# Reading a minibinder's interface with ACIAD0721

Target, UPF0339 protein ACIAD0721: MSGWYEISQAKDGQYRFVLKAGNGEIILTSELYKAKASAENGIASVQKNSSDDARYERLVAKNDKPYFNLKAANHQVIGTSQFYASEQSRDKGIESVKNNGTTATVKDLTG

Starting binder, a helical protein of 90 residues: SEEEEEKSRLIYEFLDLVDELKDAKSLEDIRKVARKIVFVIRELKRKFPERSVKDLMEGYIEFVKERQGEDEYAEIRERVFEILMELAAQ

The two are predicted to dock like this:
């Protein structure tokens, strides 16, 4: 099963999306958006940018665990990854976002 | 499955609470939200101990911490985020 996006509404009324891999694992989590349309534009931005390696900001947390952000062309962060045990597993996580990010499937959990 | 639905619900509750901590503007609110986050972290670790859940919690705490606003409570919130990240990582 290919991956999909989920749009949801946080308790404060703002919107978030996640990208899930086919096994249901969240591989990218967005910032909060004040408007649902902005979250939808964020999904479109991931669909557009996820194939481009230059859009991935590779980071190391204070506890030495690698992770990444996906960025738009204007350098704004679209979403963040989980932490990884190694740079190699972080790079596999980036490949997972590349493979799943172009999905057209969006589940709307707002309601 | 019912198990995967419960995992998703707890994960979303975790995400929402971490976002709420970013916006907390008093010591009382910070303490209240932090207690709720601790509870959800412990429930996720107990029910869904797989590494991916732990790693997601750590990553999201870092993401929100790095994007919190600058106000008189920002340093306190940052210390709380760091404590919560250590709890998630255990």
């Amino acid at each position: 099963m290919s991956g999909w996006y989920e749009i949801s509404q946080a308790k404060d009324g703002q919107y978030r999306f996640v990208l899930k891999a086919g096994n249901g694992e969240i591989i990218l989590t967005s910032e909060l958006y004040k408007a649902k349309a902005s979250a939808e534009n964020g999904i479109a931005s991931v669909q557009k940018n996820s194939s481009d390696d230059a859009r991935y900001e590779r980071l190391v947390a204070k506890n030495d665990k690698p992770y990444f952000n996906l960025k738009a062309a204007n350098h704004q962060v679209i979403g963040t990854s989980q932490f990884y045990a190694s740079e190699q597993s972080r790079d596999k996580g980036i490949e997972s976002v590349k493979n799943n990010g172009t999905t057209a499937t969006v589940k709307d959990l707002t309601g | 499955s019912e198990e995967e639905e419960e995992k998703s619900r707890l994960i979303y509750e975790f995400l929402d609470l971490v976002d709420e901590l970013k916006d907390a503007k008093s010591l009382e609110d910070i303490r209240k939200v932090a207690r709720k986050i601790v509870f959800v972290i412990r429930e996720l670790k107990r029910k869904f101990p797989e590494r991916s859940v732990k790693d997601l919690m750590e990553g999201y705490i870092e993401f929100v911490k790095e994007r919190q606003g600058e106000d008189e409570y920002a340093e306190i919130r940052e210390r709380v985020f760091e404590i919560l990240m250590e709890l998630a990582a255990q």

The site is a surface of strands and loops. Binder helix 1 lies by target E6, A10 and R16, helix 3 runs past target I26, T29, T80 and F83, and helix 4 reaches target K62. All structures here are models, and all outcomes are computed from them, not measured. Each variant carries binder substitutions and is compared with the incumbent, the best design so far.

## L15F and E82D

What happens with L15F in helix 1 and E82D in helix 4?

Prediction: The pair stabilizes the modelled complex and is kept. L15 rests on target R16, while the larger F15 also reaches target T29. The shorter D82 weakens the link to target K62, and binder D16 gains a hydrogen bond to the backbone of target K11. Broader packing may explain the gain, but neither substitution is tested alone.

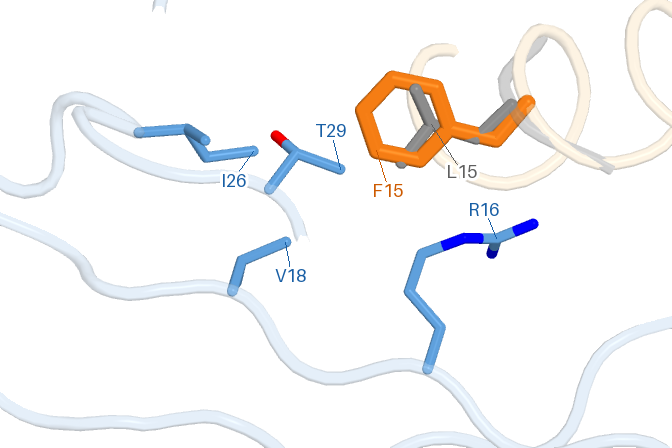
L15F beside target R16, V18, I26 and T29, with the old side chain gray, the new one orange and target residues blue. These views use one predicted model apiece and draw its polar contacts as dashes; the discussion ignores those that don't recur across predictions.

## E58R, Y60A and R67E

How does helix 3 respond to E58R, Y60A and R67E?

Prediction: The variant ranks far lower, with no reliable bound arrangement. In the incumbent, E58 pairs with target K65, Y60 hydrogen-bonds to target R16 and lies on T29, and R67 touches target V77. Reversing two charges and removing a ring leaves several possible causes.

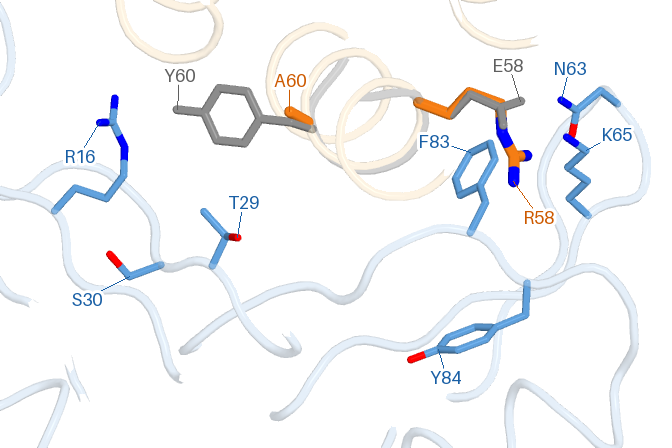
E58R and Y60A, laid onto the incumbent's pose, near target R16, T29, N63, K65 and F83.

## S8D and F63M

What follows from S8D in helix 1 with F63M in helix 3?

Prediction: The modelled interaction gets weaker. D8 turns a hydrogen bond with target K20 into a salt bridge, but sits near the like-charged target E6. M63 keeps target S30 and T80 and adds T29, yet loses E31 and V77. A flexible chain may cover this patch less well than a ring.

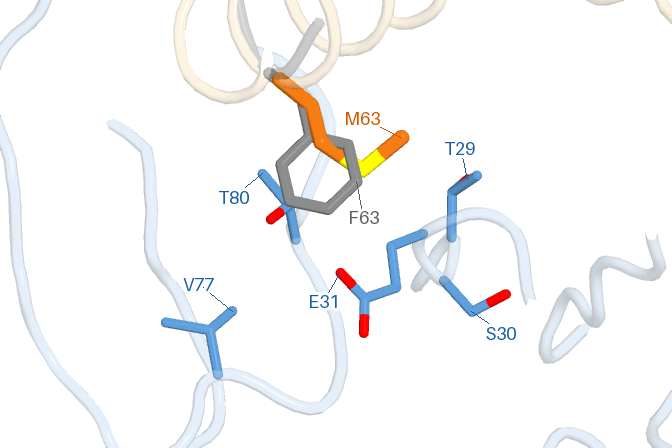
F63M among target T29, S30, E31, V77 and T80.

## Y60D

What does Y60D do on its own in helix 3?

Prediction: It underperforms badly in silico, and the binder cannot be placed with confidence. Tyrosine offers a ring to target T29 and a hydrogen bond to target R16. Aspartate could in principle attract that arginine, but probably lacks the reach and packing surface.

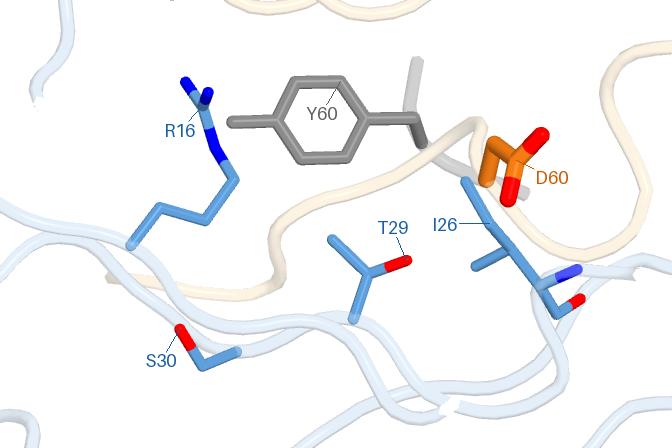
Y60D, superimposed on the incumbent's pose, beside target R16, I26, T29 and S30.

## S52E, D55N and E58L

How do S52E, D55N and E58L fare together in helix 3?

Prediction: They sharply destabilize the modelled complex. E52 touches target E25 as serine does, but now brings two acids together. N55 preserves packing on target Q82 and F83 and adds a hydrogen bond to the F83 backbone. L58 stays on target F83 but loses N63 and K65. Repulsion at position 52 is a plausible, unconfirmed cause.

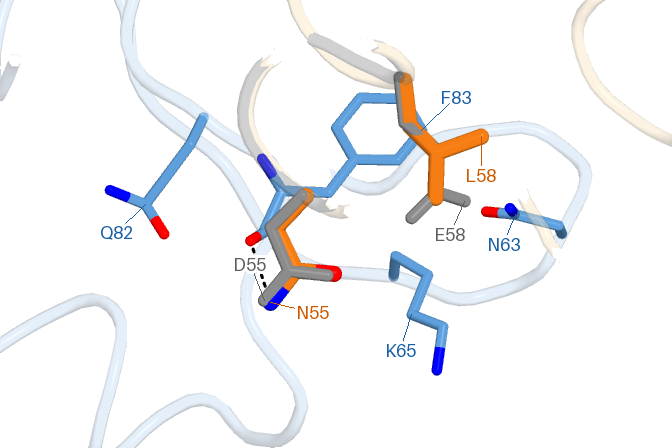
D55N and E58L with target N63, K65, Q82 and F83.

## F15M and D23K

What is the effect of F15M and D23K in helix 1?

Prediction: This variant ranks lower. K23 replaces a like-charge encounter with target D12 by a salt bridge, which looks helpful. M15, however, keeps only target R16 and lets go of T29. The lost packing may outweigh a charge pair exposed to water.

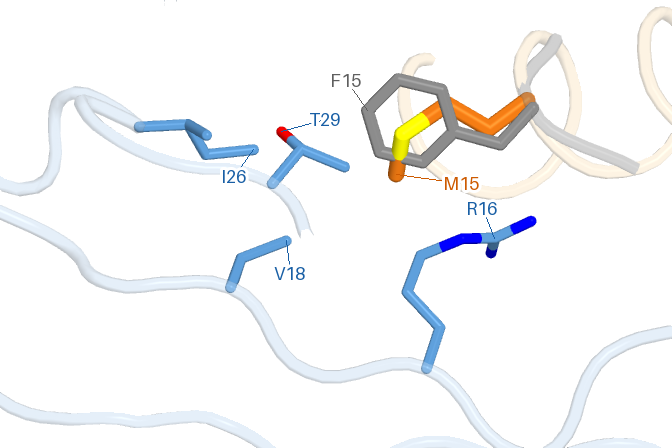
F15M next to target R16, V18, I26 and T29.

## Y12L, D55W and G59Y

What comes of Y12L in helix 1 with D55W and G59Y in helix 3?

Prediction: The design ranks much lower and has no dependable pose. Leucine cannot make Y12's hydrogen bond to target E6. D55 lies against target Q82 and F83, and G59 just grazes the target from T80 to F83. Large rings there may crowd a close approach.

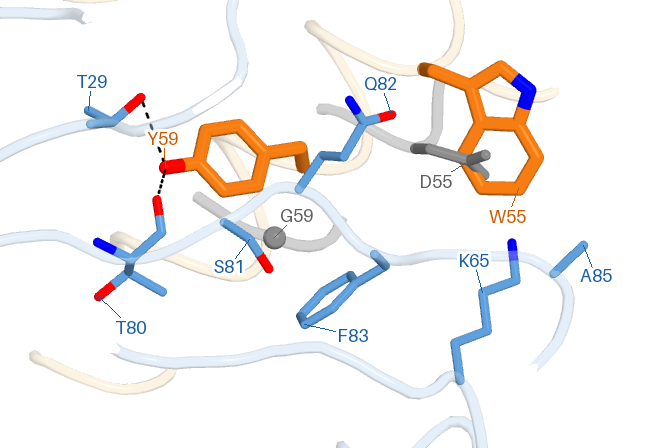
D55W and G59Y near target T80, S81, Q82 and F83.

## F15R and R51K

Where does F15R in helix 1, with R51K in helix 3, leave the design?

Prediction: It underperforms heavily in silico, leaving its placement uncertain. R51 only brushes target A85, and lysine keeps its charge. Suspicion therefore falls on position 15, where a ring lying on target R16 gives way to a positive charge that could repel it.

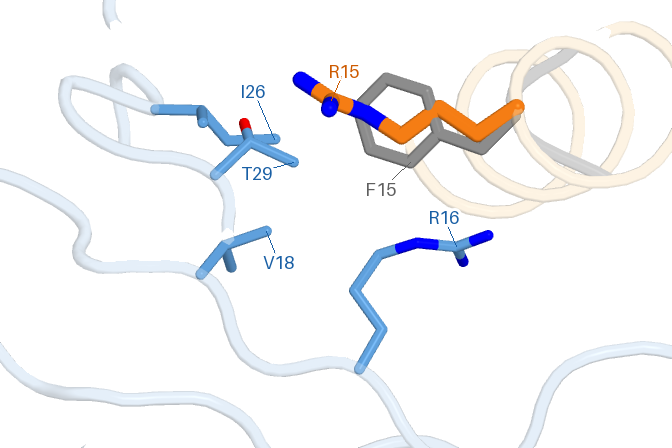
F15R, overlaid on the incumbent's pose, by target R16, V18, I26 and T29.

## D55V

What happens when helix 3 carries D55V alone?

Prediction: The modelled interaction gets far weaker. V55 still touches target Q82, but loses both the packing and the backbone-to-backbone hydrogen bond with target F83. Binder S52, E58 and R67 also lose contacts. Valine branches close to the backbone and may push the helix out of position.

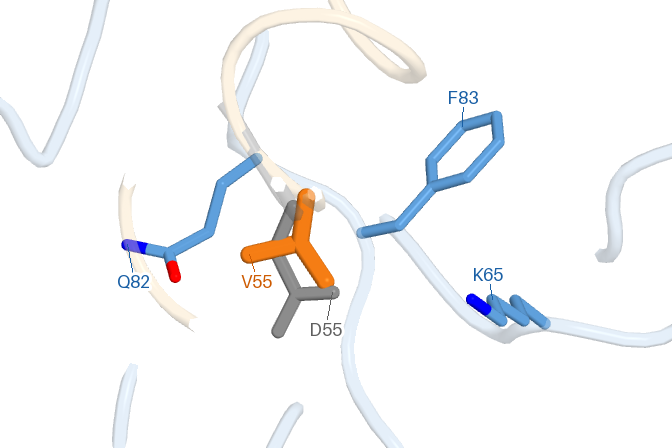
D55V beside target K65, Q82 and F83.

## F63L

How does F63L in helix 3 compare with the incumbent?

Prediction: It ranks far lower. F63 spans target S30, E31, V77 and T80, whereas L63 scarcely reaches T80. Binder R67 also shifts from target V77 to E31. Both side chains are hydrophobic, so the ring's size and flat shape appear to matter.

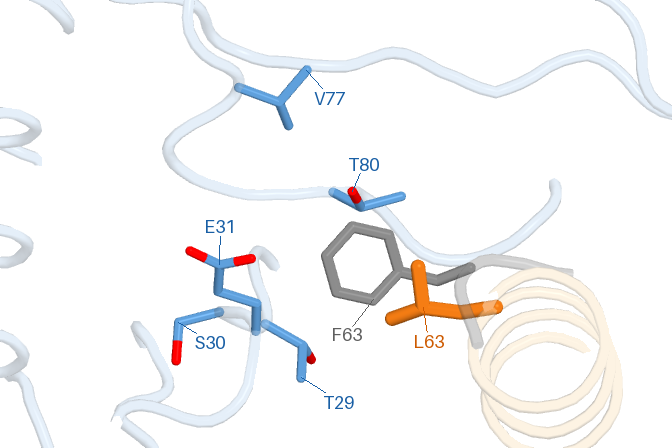
F63L with target T29, S30, E31, V77 and T80.

## E58M

What does E58M change in helix 3?

Prediction: It stabilizes the modelled complex and joins the incumbent. M58 keeps packing on target F83 while giving up the hydrogen bond to target N63 and the salt bridge to target K65. Elsewhere, one like-charge encounter disappears and another appears. An uncharged chain may suit the neighbouring ring better, since a charge is costly to shield from water.

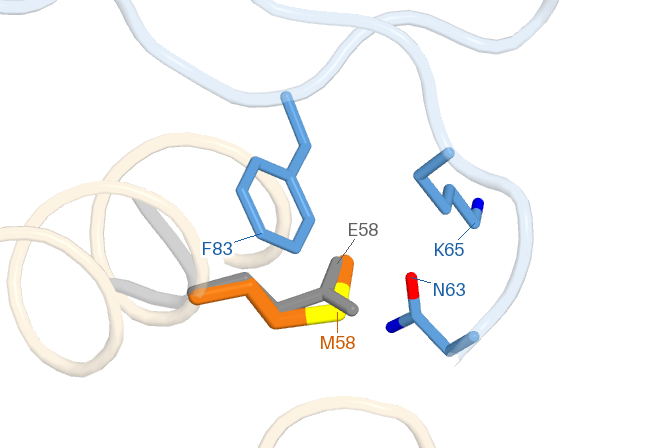
E58M near target N63, K65 and F83.

## S8D, E66N and M85I

What results from S8D in helix 1, E66N in helix 3 and M85I in helix 4?

Prediction: The variant outperforms the incumbent in silico, and all three substitutions carry forward. D8 again pairs with target K20 near E6. N66 brushes target Y67, where glutamate has no lasting contact, and I85 sits more loosely on target F83 than methionine does. Binder M58 gains packing on target K65. No substitution earns sole credit, but the result suggests that F63M caused the earlier loss alongside S8D.

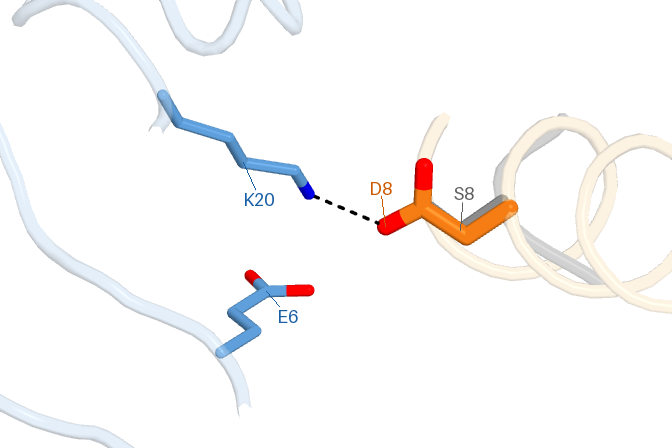
S8D between target E6 and K20.

## D16W

How does D16W fare in helix 1?

Prediction: It strongly destabilizes the modelled complex. D16 forms a salt bridge with target R16 and a hydrogen bond to the backbone of target K11. Tryptophan spreads over target A10, K11 and D12 but makes neither bond, and binder S52 leaves target E25. Added surface apparently cannot replace these polar links.

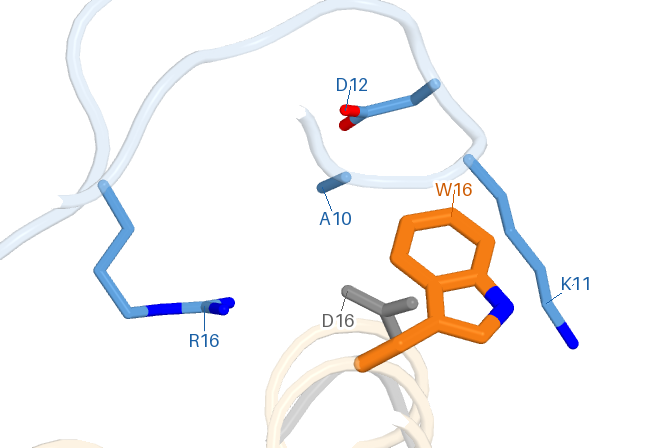
D16W alongside target A10, K11, D12 and R16.

## D55G

What is the outcome of D55G in helix 3?

Prediction: The design ranks higher and becomes the incumbent. Glycine gives up packing on target Q82 and F83 but preserves the backbone hydrogen bond to F83, the bond that valine loses. Removing the side chain may let the backbones meet with less crowding.

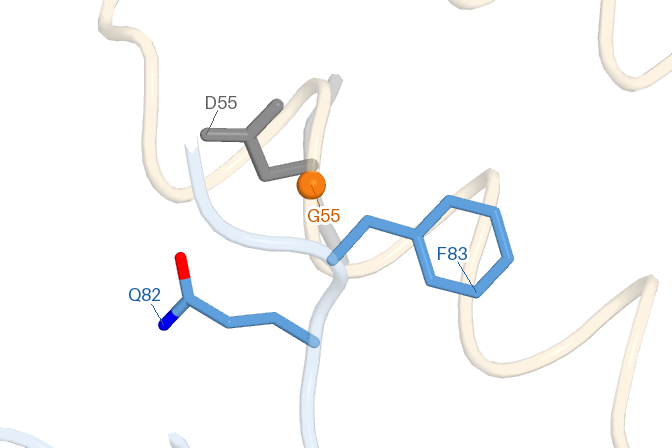
D55G next to target Q82 and F83.

## D8G, G55R and F63L

What do D8G in helix 1 and G55R and F63L in helix 3 do together?

Prediction: The modelled interaction gets much weaker. G8 loses the salt bridge to target K20, and L63 holds target T29 and T80 but not S30, E31 or V77. R55 keeps the backbone bond, pairs with target E25 and lies along target Q82 to Y84. Those gains do not rescue a variant containing F63L, which is already costly alone.

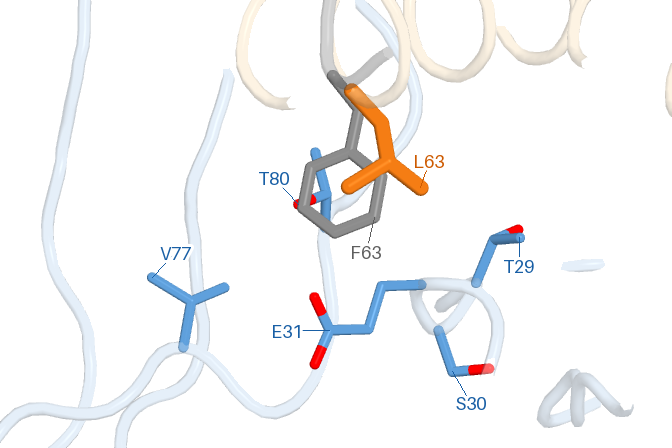
F63L amid target T29, S30, E31, V77 and T80.

## Y12L and F15W

How does helix 1 take Y12L with F15W?

Prediction: The pair underperforms in silico. L12 loses the hydrogen bond to target E6 and merely skims target S8 and R16. W15 stays on target R16 but trades T29 for V18 and I26, while binder D16 loses its salt bridge to R16. Either substitution could be disturbing the helix's fit.

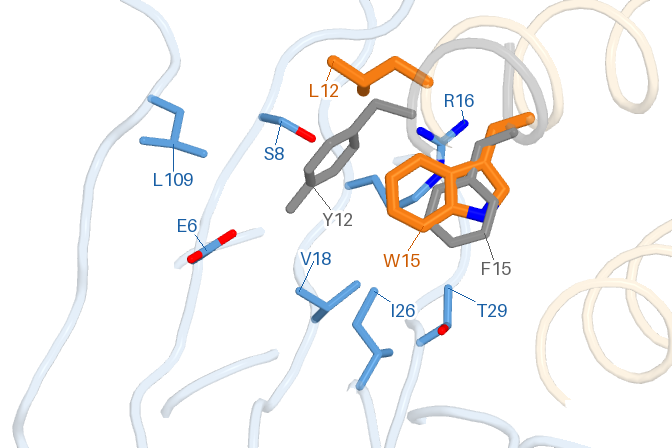
F15W and Y12L with target E6, S8, R16, V18, I26 and T29.

## L56V

What difference does L56V make in helix 3?

Prediction: The ranking is about level, so leucine stays. Both side chains rest on target I26, and binder I11 now touches it too. This hydrophobic contact seems to tolerate a smaller residue.

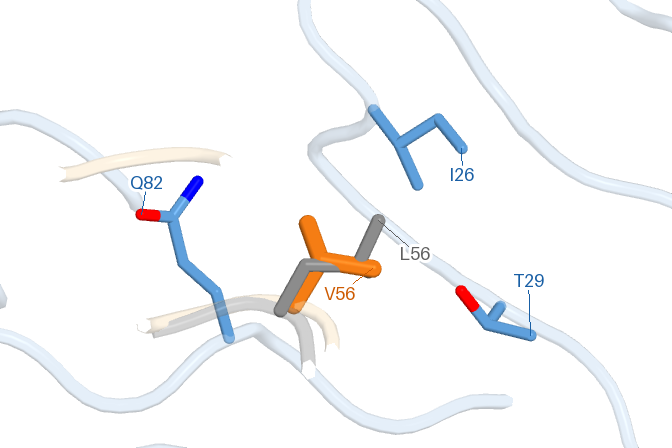
L56V by target I26, T29 and Q82.

## M58Q

How does M58Q in helix 3 measure up?

Prediction: It performs about equally in silico, and methionine is retained. Q58 keeps target F83, loses packing on target K65 and hydrogen-bonds to target N63. Both residues are long and neutral, suggesting that shedding glutamate's charge matters more than hydrophobicity.

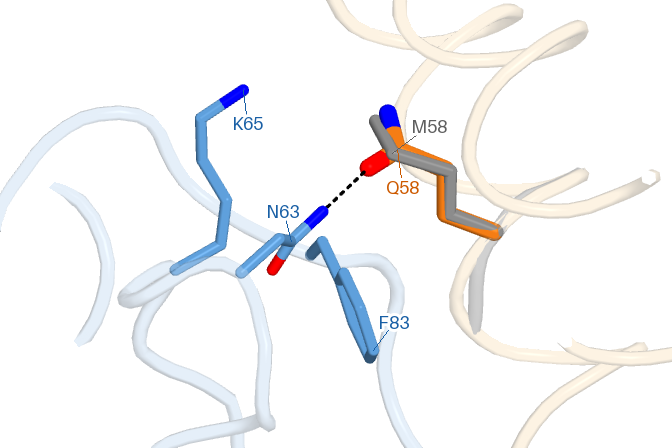
M58Q beside target N63, K65 and F83.

## S52T

What follows from S52T in helix 3?

Prediction: The modelled interaction is essentially unchanged, and serine remains. Either small, neutral side chain rests against target E25, so the extra methyl group seems to make little difference.

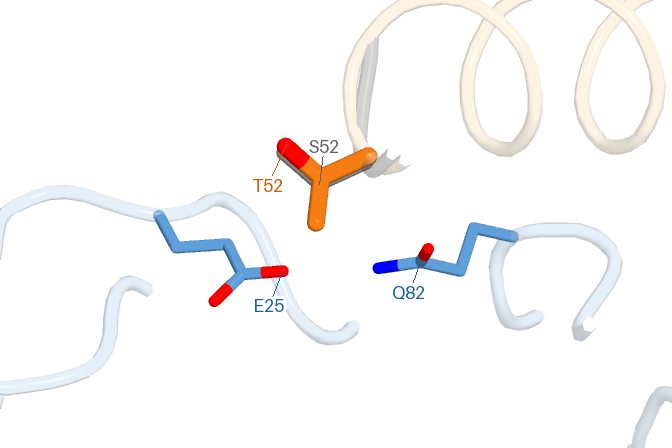
S52T near target E25 and Q82.

## The resulting design

The best design carries S8D, L15F, D55G, E58M, E66N, E82D and M85I. It ranks far higher than the start, and its interface is predicted with confidence.

Final binder: SEEEEEKDRLIYEFFDLVDELKDAKSLEDIRKVARKIVFVIRELKRKFPERSVKGLMMGYIEFVKNRQGEDEYAEIRERVFDILIELAAQ

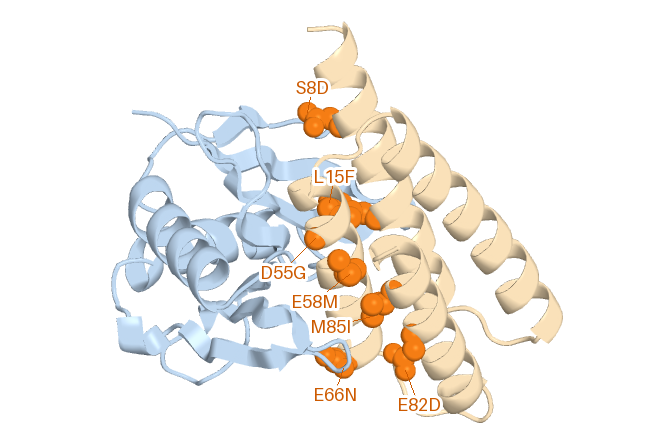
The whole final complex, with the target pale blue, the binder pale orange and side chains that differ from the start as orange spheres.

## What the target wants

On binder helix 3, the predictions favor F63 across target S30, E31, V77 and T80, and Y60 against target R16 and T29. They favor glycine at position 55, with its backbone bonded to target F83, and a long, neutral methionine or glutamine at 58. Leucine or valine serves at 56, and serine or threonine at 52.

On helix 1, they favor D16, which links target K11 and R16. With less certainty, because these positions change only in combinations, they favor F15 on target R16 and T29, Y12 bonded to target E6, and D8 paired with target K20.

The clearest predicted losses come from replacing the binder's ring at 60 with aspartate or the one at 63 with leucine, or from placing valine at 55 or tryptophan at 16. A positive charge at 15, an acid at 52 and bulky rings at 55 and 59 are also suspect. Across this site, the predictions favor well-fitted rings and preserved backbone bonds over simply adding contacts.